Engineer: The target is kynureninase from an Acidimicrobiaceae bacterium, and the binder is a 93-residue minibinder.
Target sequence: MLLDAGMERVYEKSVALSERFIQLSDQQLTTLGFDVRSPRNSDQRGSHVALFHPYAQAVGLALINEQAVIPDFRPPDLLRFGFAPLYTSFADVDATVDRIVDVVEGGGIDRWRDENPLVP
Starting binder sequence: SELKEFAGTPIFQEFLKEFKKLVKGGASTEELAEFAVNFLEENPNVPIFRFYLSLKNSLKSMEAKSPDPAGFKAARKEFLQEFKELYVKRKNQ

Computed backbone of the complex, before any changes:
Amino acid sequence: MLLDAGMERVYEKSVALSERFIQLSDQQLTTLGFDVRSPRNSDQRGSHVALFHPYAQAVGLALINEQAVIPDFRPPDLLRFGFAPLYTSFADVDATVDRIVDVVEGGGIDRWRDENPLVP
Amino acid sequence: SELKEFAGTPIFQEFLKEFKKLVKGGASTEELAEFAVNFLEENPNVPIFRFYLSLKNSLKSMEAKSPDPAGFKAARKEFLQEFKELYVKRKNQ
């Protein structure tokens, strides 16, 4: 039996995962046109982190179809990423950022910019 | 909207010409980062991600032609990191 992680430990990990994603986004995604739009104070945000991009739809489609990453697209220009603390590692967060970088640096925006919107 | 390769535009080619002169003249990575961020500030209609990708690709092309590709690669990585840090710092001011 996995010992109770406690609601406090689950919450602490959730915050740490999203904070790592925000830090990596600032460091690696800003020059790729992304901007963090979630509150940076963890007390003021949920478990998801919202990234702005002027081509958010194209990025989202490229992630889904080319990288098996499924962001929650919020039209016209937001992608939301959530990291479930019970089964997400910090390495998974790092890999997600790497896949975003790969998509944008690999020309994914141009491949997908004329496609239909994602339908929930 | 119209898909046009930014790397082939006159505005980027003029930037790249001056950037290459600075590289050849021995400019530090800090001086190169300053030049690149100043260019973006002077040309606010240039999308950051198009500029960044075009510049990174140009540097990789120069690296492939360099007599010291490993040394060039190290300098490219240092420059890109300094450029990213400076861009973020100035965006937040």
Every structure and every verdict on binding here is computed from a modelled interface, not measured.

Engineer: The first candidate carries the mutation E2->Y, in the binder's helix 1. E2 makes only slight contact with the target's R113. Does E2->Y improve predicted complementarity at the interface?

Analyst: No, predicted binding is about unchanged, so the start remains the running best. Y2 lies against the target's R113, and its backbone hydrogen-bonds to D110. The added contacts don't explain why there is no gain.

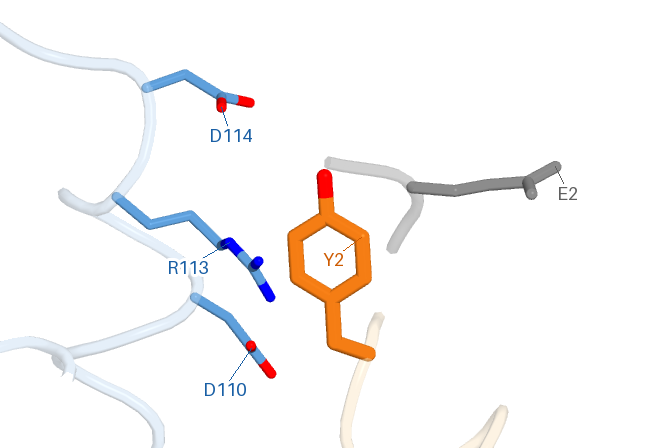
E2->Y with the old binder laid onto the new pose, near target residues D110, R113 and D114; old side chain gray, new one orange, target residues blue. Throughout, dashed lines are the polar contacts of just the one model drawn; the text counts only contacts that most of the models share.

Engineer: Next is L3->I/R50->Y. L3, in helix 1, grazes the target's D110. R50, in helix 4, forms a salt bridge with D110 but sits near the like charge of R113. Would this pair make the binder better?

Analyst: Probably not; it is predicted to be worse, and the start stays. I3 still only grazes D110. Y50 hydrogen-bonds to R113 but gives up the salt bridge, a plausible cost, though the two mutations can't be separated here. Binder residue F83 also gains contact with the target's T31.

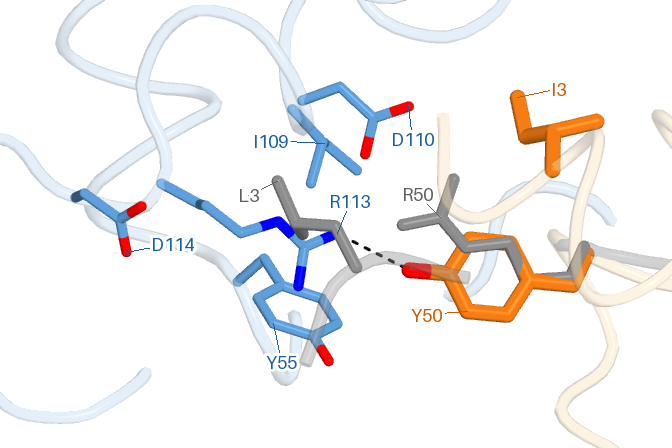
L3->I/R50->Y near target residues Y55, I109, D110, R113 and D114.

Engineer: Now I48->Y. I48 is in helix 4, against the target's T31. What does the mutation do to the predicted interaction?

Analyst: It loosens it, by a large margin, and the start is kept. The model can't place this variant reliably, so there are no new contacts to read. Tyrosine may simply be too large for the spot isoleucine fills.

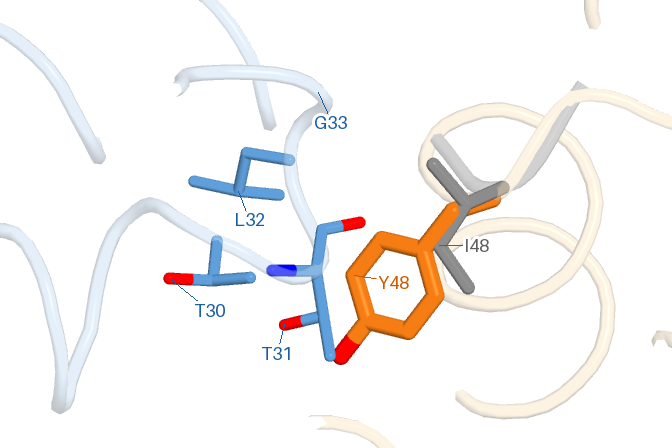
I48->Y laid onto the earlier design's pose, near target residues T30, T31, L32 and G33.

Engineer: The next candidate is F49->D/L53->F, both in helix 4. F49 covers the target's L32, H53, Y55 and I109; L53 rests on E105. Tighter or looser predicted binding?

Analyst: Much looser, so the start stays. Again no dependable pose emerges. A charged aspartate is a poor match for a patch containing L32 and I109, which may be part of the trouble, but L53->F could contribute too.

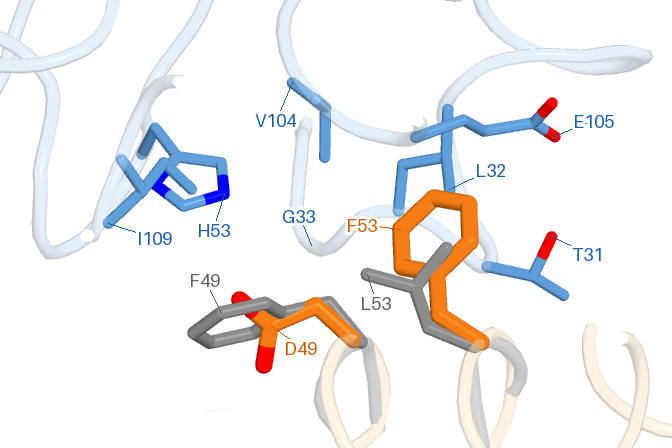
F49->D/L53->F laid onto the earlier design's pose, near target residues T31, L32, G33, H53, V104, E105 and I109.

Engineer: Then F49->V/V88->L. F49 has the contacts just described, and V88, in helix 5, touches the target's T30. If this variant were built, would it be expected to beat the running best?

Analyst: Most likely, yes; it is predicted to be better and becomes the running best. V49 keeps L32 and Y55 but drops H53 and I109. L88 holds T30 and adds D26. Elsewhere, the binder's F83 reaches T31 and K91 reaches T30. Leucine's extra size may help at 88, but the pair can't be split.

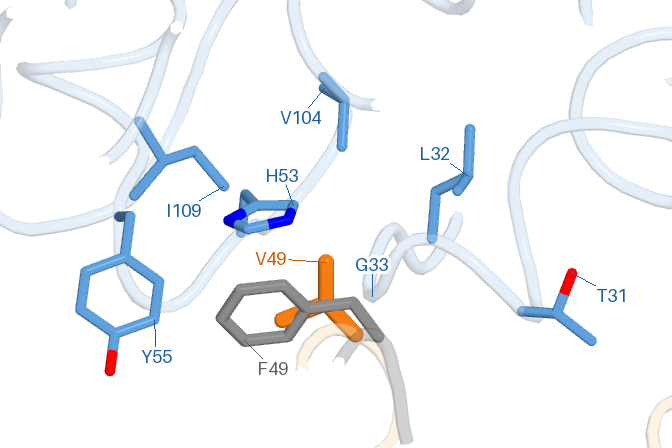
F49->V near target residues T31, L32, G33, H53, Y55, V104 and I109.

Engineer: E2->Y again, on this new background. E2 now forms a salt bridge with the target's R113, and its backbone hydrogen-bonds to D110, though its charge sits close to that aspartate's. Does the mutation improve predicted complementarity?

Analyst: No, predicted binding worsens sharply, and the running best stands. Y2 keeps the backbone bond and lies against D110 and R113, but the salt bridge is gone, with no new polar contact in its place. That loss is a plausible cause. V49 also loses the target's Y55.

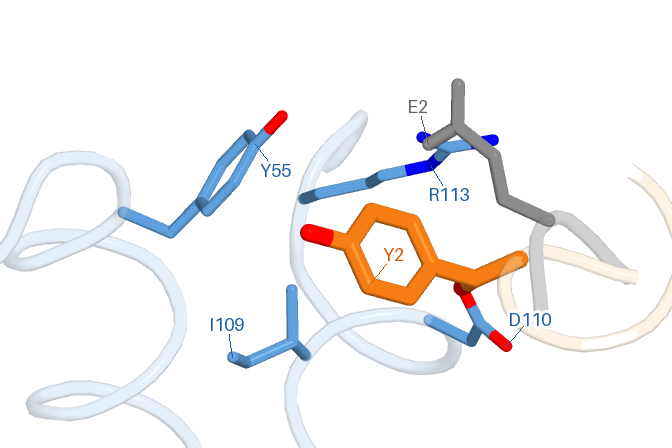
E2->Y near target residues Y55, I109, D110 and R113.

Engineer: R50->Y returns, this time alone. R50 still pairs with the target's D110 and still sits near R113. Would it make the binder better?

Analyst: Probably, yes; it is predicted to be better and is carried forward. Y50 hydrogen-bonds to both D110 and R113 and packs against Y55 and D110. Tyrosine likely suits this mixed site because it can bond to either charged residue without repelling R113.

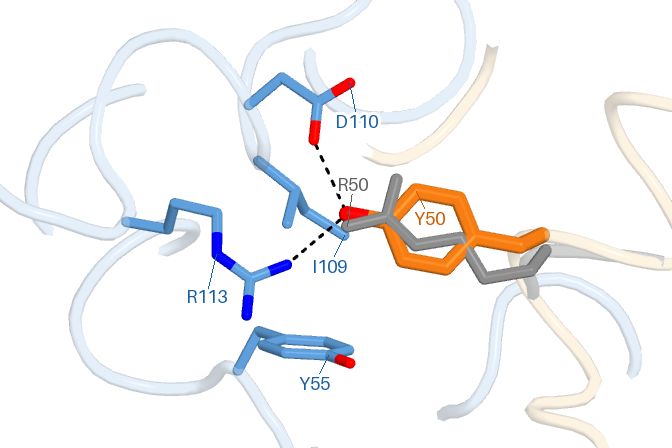
R50->Y near target residues Y55, I109, D110 and R113.

Engineer: Next, L88->R in helix 5. L88 touches the target's D26 and T30. What happens to the predicted interaction?

Analyst: It loosens, and the running best is kept. R88 gains a salt bridge with D26 and a hydrogen bond to its backbone, yet loses T30, as does the binder's K91. The new charge pairing apparently doesn't repay the lost packing.

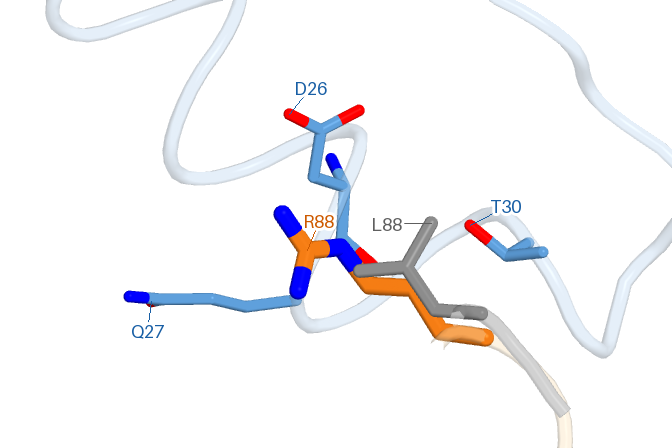
L88->R near target residues D26, Q27 and T30.

Engineer: Now Y50->R/L88->A. Y50 contacts the target's Y55, D110 and R113; L88 contacts D26 and T30. Tighter or looser predicted binding?

Analyst: Looser, so the running best stays. R50 regains the salt bridge with D110 but is again near R113's like charge. A88 keeps T30 and loses D26, while V49 loses I109. Both replacements give up packing, which probably matters, but their shares are unknown.

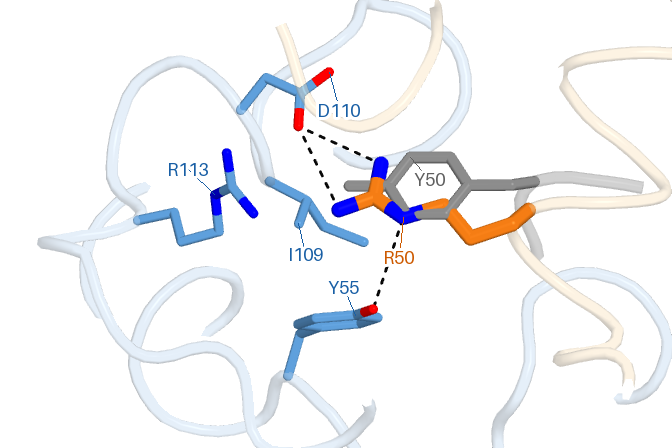
Y50->R near target residues Y55, I109, D110 and R113.

Engineer: E2->Y once more, now with Y50 beside it. E2 has its salt bridge to the target's R113 and its backbone bond to D110. If built, would the variant be expected to beat the running best?

Analyst: Most likely, yes; it is predicted to be better and becomes the running best. Y2 keeps the backbone bond, packs on D110, R113 and D114, and hydrogen-bonds to D114. That extra polar contact may offset the lost salt bridge.

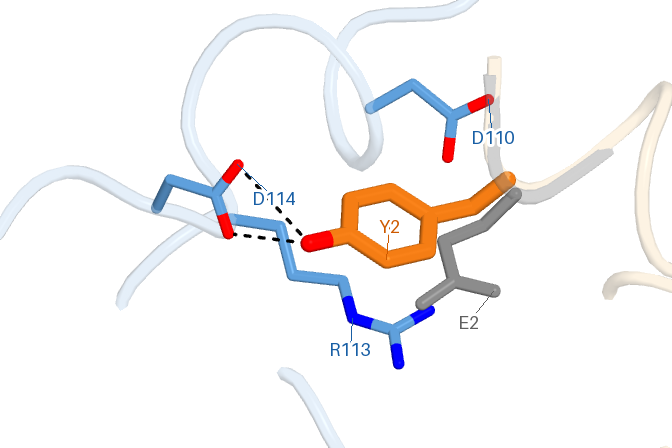
E2->Y near target residues D110, R113 and D114.

Engineer: Next is L53->W, in helix 4, where L53 rests on the target's E105. Does it improve predicted complementarity?

Analyst: No, predicted binding worsens greatly, and the running best stands. The variant has no trustworthy pose, so contacts can't explain the drop. Tryptophan's bulk is the likely suspect.

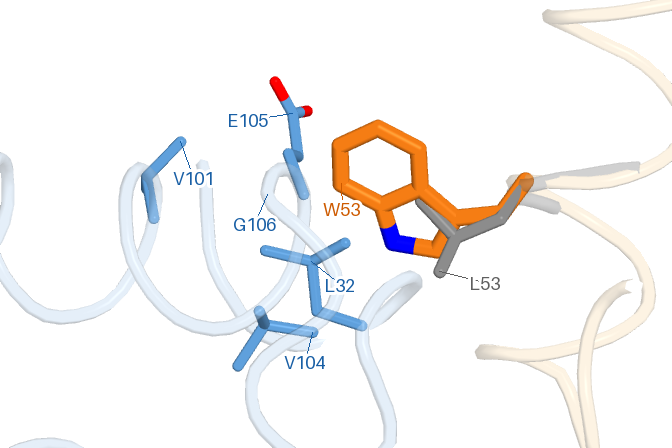
L53->W laid onto the earlier design's pose, near target residues L32, V101, V104, E105 and G106.

Engineer: Then I48->K/K84->V. I48, in helix 4, and K84, in helix 5, both contact the target's T31. Would this make the binder better?

Analyst: Probably not; it is predicted to be far worse, and the running best remains. The modelled placement is too uncertain to interpret. Putting a charge where isoleucine sat may hurt, but the effect of K84->V isn't isolated.

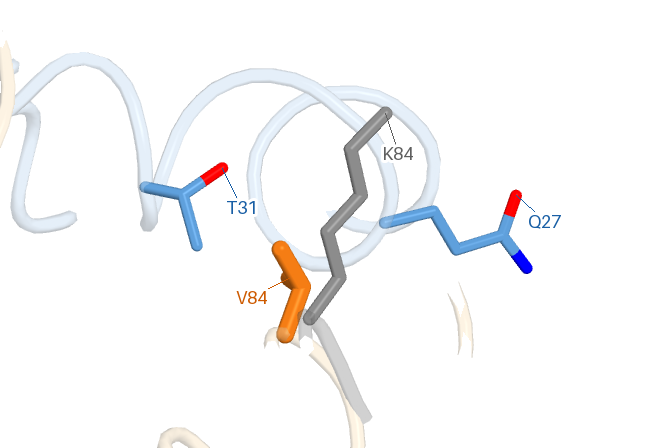
K84->V laid onto the earlier design's pose, near target residues Q27 and T31.

Engineer: Now L53->A/Y87->T. L53 rests on the target's E105, and Y87, in helix 5, spans T30 and T31. What does the pair do to the predicted interaction?

Analyst: It loosens it severely, so the running best is kept. A53 has no lasting contact with the target, T87 reaches only T31, and the whole pose shifts. L88 and K91 both lose T30. Two smaller side chains probably leave too little packing, though either could be the main cause.

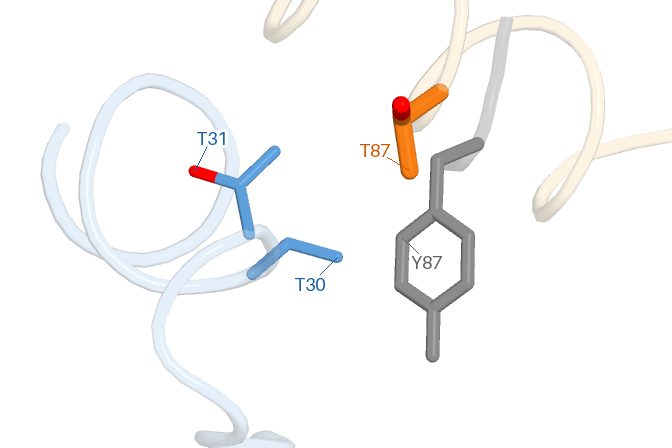
Y87->T near target residues T30 and T31.

Engineer: The next candidate is Y2->N/Y50->V. Y2 contacts the target's D110, R113 and D114; Y50 contacts Y55, D110 and R113. Tighter or looser predicted binding?

Analyst: Much looser; the running best stays. N2 hydrogen-bonds to Y55 and packs on R113, while V50 has only a faint contact with Y55. L53 gains V104, but V49 loses I109, Y87 loses T31 and L88 loses D26. Valine can't replace tyrosine's side-chain hydrogen bonds, a likely part of the loss.

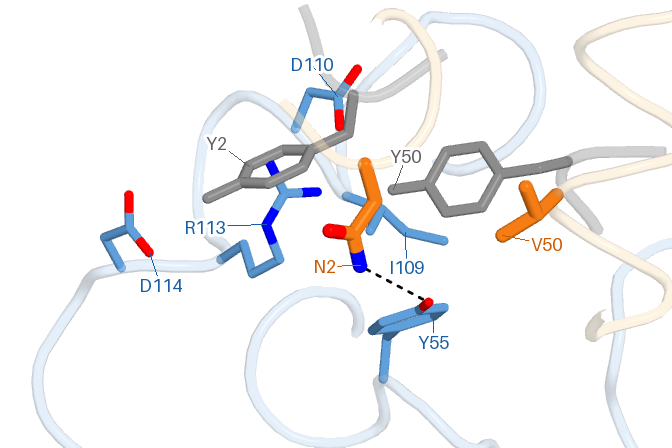
Y2->N/Y50->V near target residues Y55, I109, D110, R113 and D114.

Engineer: V49->F restores the starting residue in helix 4. V49 touches the target's L32, Y55 and I109. If built, would the variant be expected to beat the running best?

Analyst: Probably not; it is predicted to fall short, and the running best stands. F49 keeps those three contacts and adds G33 and H53, but Y50 loses its packing on Y55. The larger ring may crowd its neighbor; the contact list alone doesn't settle it.

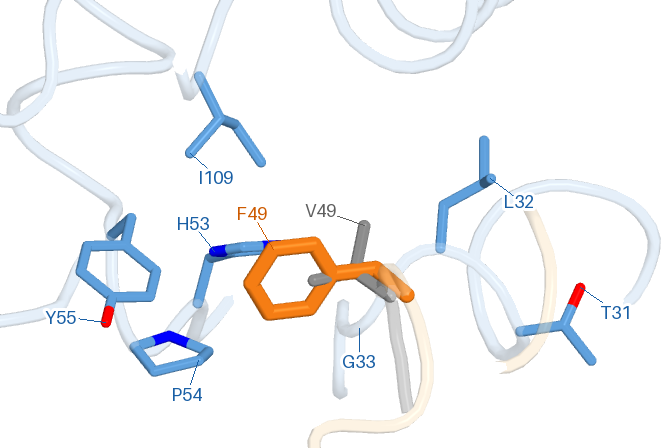
V49->F near target residues T31, L32, G33, H53, P54, Y55 and I109.

Engineer: Next, Y2->E/L3->Y in helix 1. Y2 has its contacts with the target's D110, R113 and D114, while L3 offers a backbone hydrogen bond to D110. Does the pair improve predicted complementarity?

Analyst: No, predicted binding worsens greatly, and the running best is kept. E2 regains the salt bridge with R113 but loses D114 and puts its negative charge near D110, a plausible penalty. Y3 keeps the backbone bond. S1 gains a hydrogen bond and packing on D110, while Y50 loses its packing there. The two mutations' effects remain tangled.

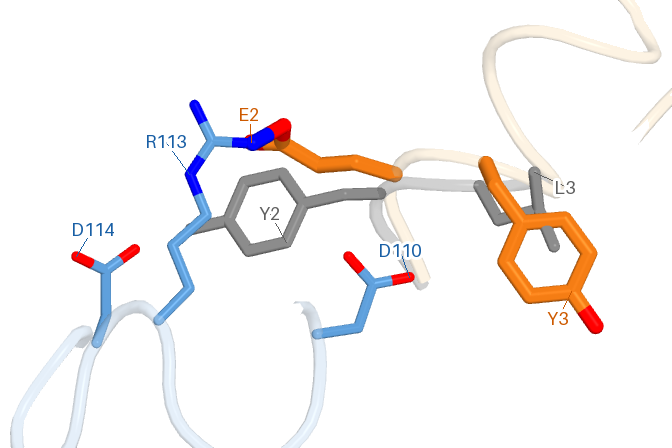
Y2->E/L3->Y near target residues D110, R113 and D114.

Engineer: And L88->N, where L88 touches the target's D26 and T30. Would it make the binder better?

Analyst: Probably not; it is predicted to be about even, so the running best stays. N88 hydrogen-bonds to T30 and to D26's backbone and still packs on T30, but Y50 loses its packing on D110. The new polar contacts may roughly balance what leucine provided.

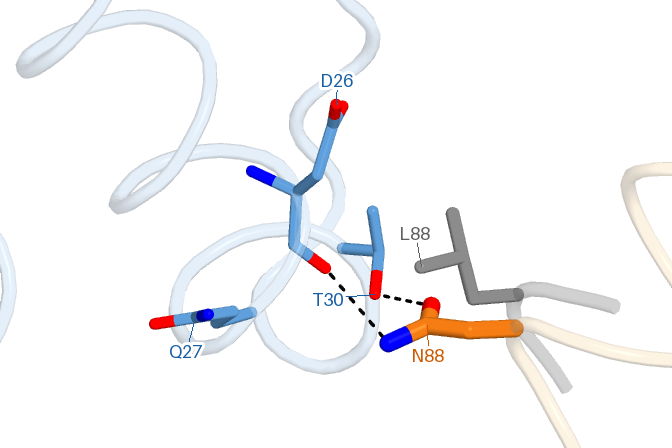
L88->N near target residues D26, Q27 and T30.

Engineer: Which design stands at the end?

Analyst: The one carrying E2->Y, F49->V, R50->Y and V88->L, predicted to bind far better than the start.
Final binder sequence: SYLKEFAGTPIFQEFLKEFKKLVKGGASTEELAEFAVNFLEENPNVPIVYFYLSLKNSLKSMEAKSPDPAGFKAARKEFLQEFKELYLKRKNQ

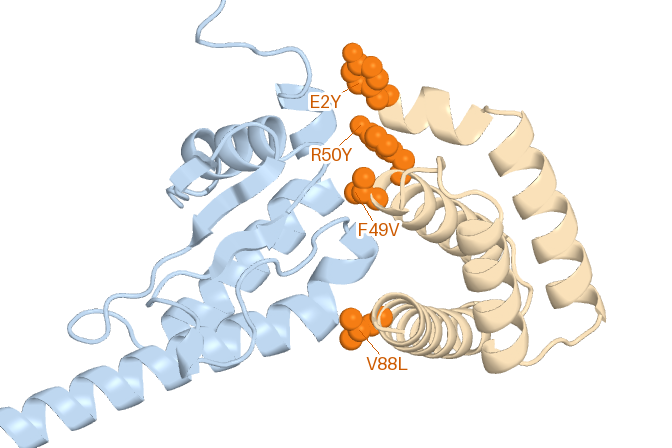
The whole final complex, target pale blue and binder pale orange, with the side chains that differ from the start as orange spheres.

Engineer: So what does this target want from a binder?

Analyst: The predictions favor three zones. Around the target's Y55, D110, R113 and D114, they favor tyrosine at binder positions 50 and 2: aromatic, uncharged and able to hydrogen-bond. The two seem linked, since Y2 helps only once Y50 is present.

Along the target's T31, L32 and I109, they favor compact, nonpolar side chains in helix 4. Keep I48: tyrosine fails there alone, and lysine fails in a pair. At 49, valine beats phenylalanine in the direct test, and aspartate fails in a pair. Keep L53 near E105: tryptophan fails alone, while alanine and phenylalanine fail only in company, so their blame is less certain.

In helix 5, position 88 should hold contact with T30. Leucine and asparagine look about even, and arginine looks worse despite its salt bridge. Y87 and K84 are best kept, though each was changed only alongside another residue. Y52, F83, K56 and K91 were never varied; the last two form modelled salt bridges with E105 and D35, so keeping them is the cautious choice.

Avoid oversized side chains at 48 and 53, and don't assume that a new salt bridge or a longer contact list means stronger predicted binding.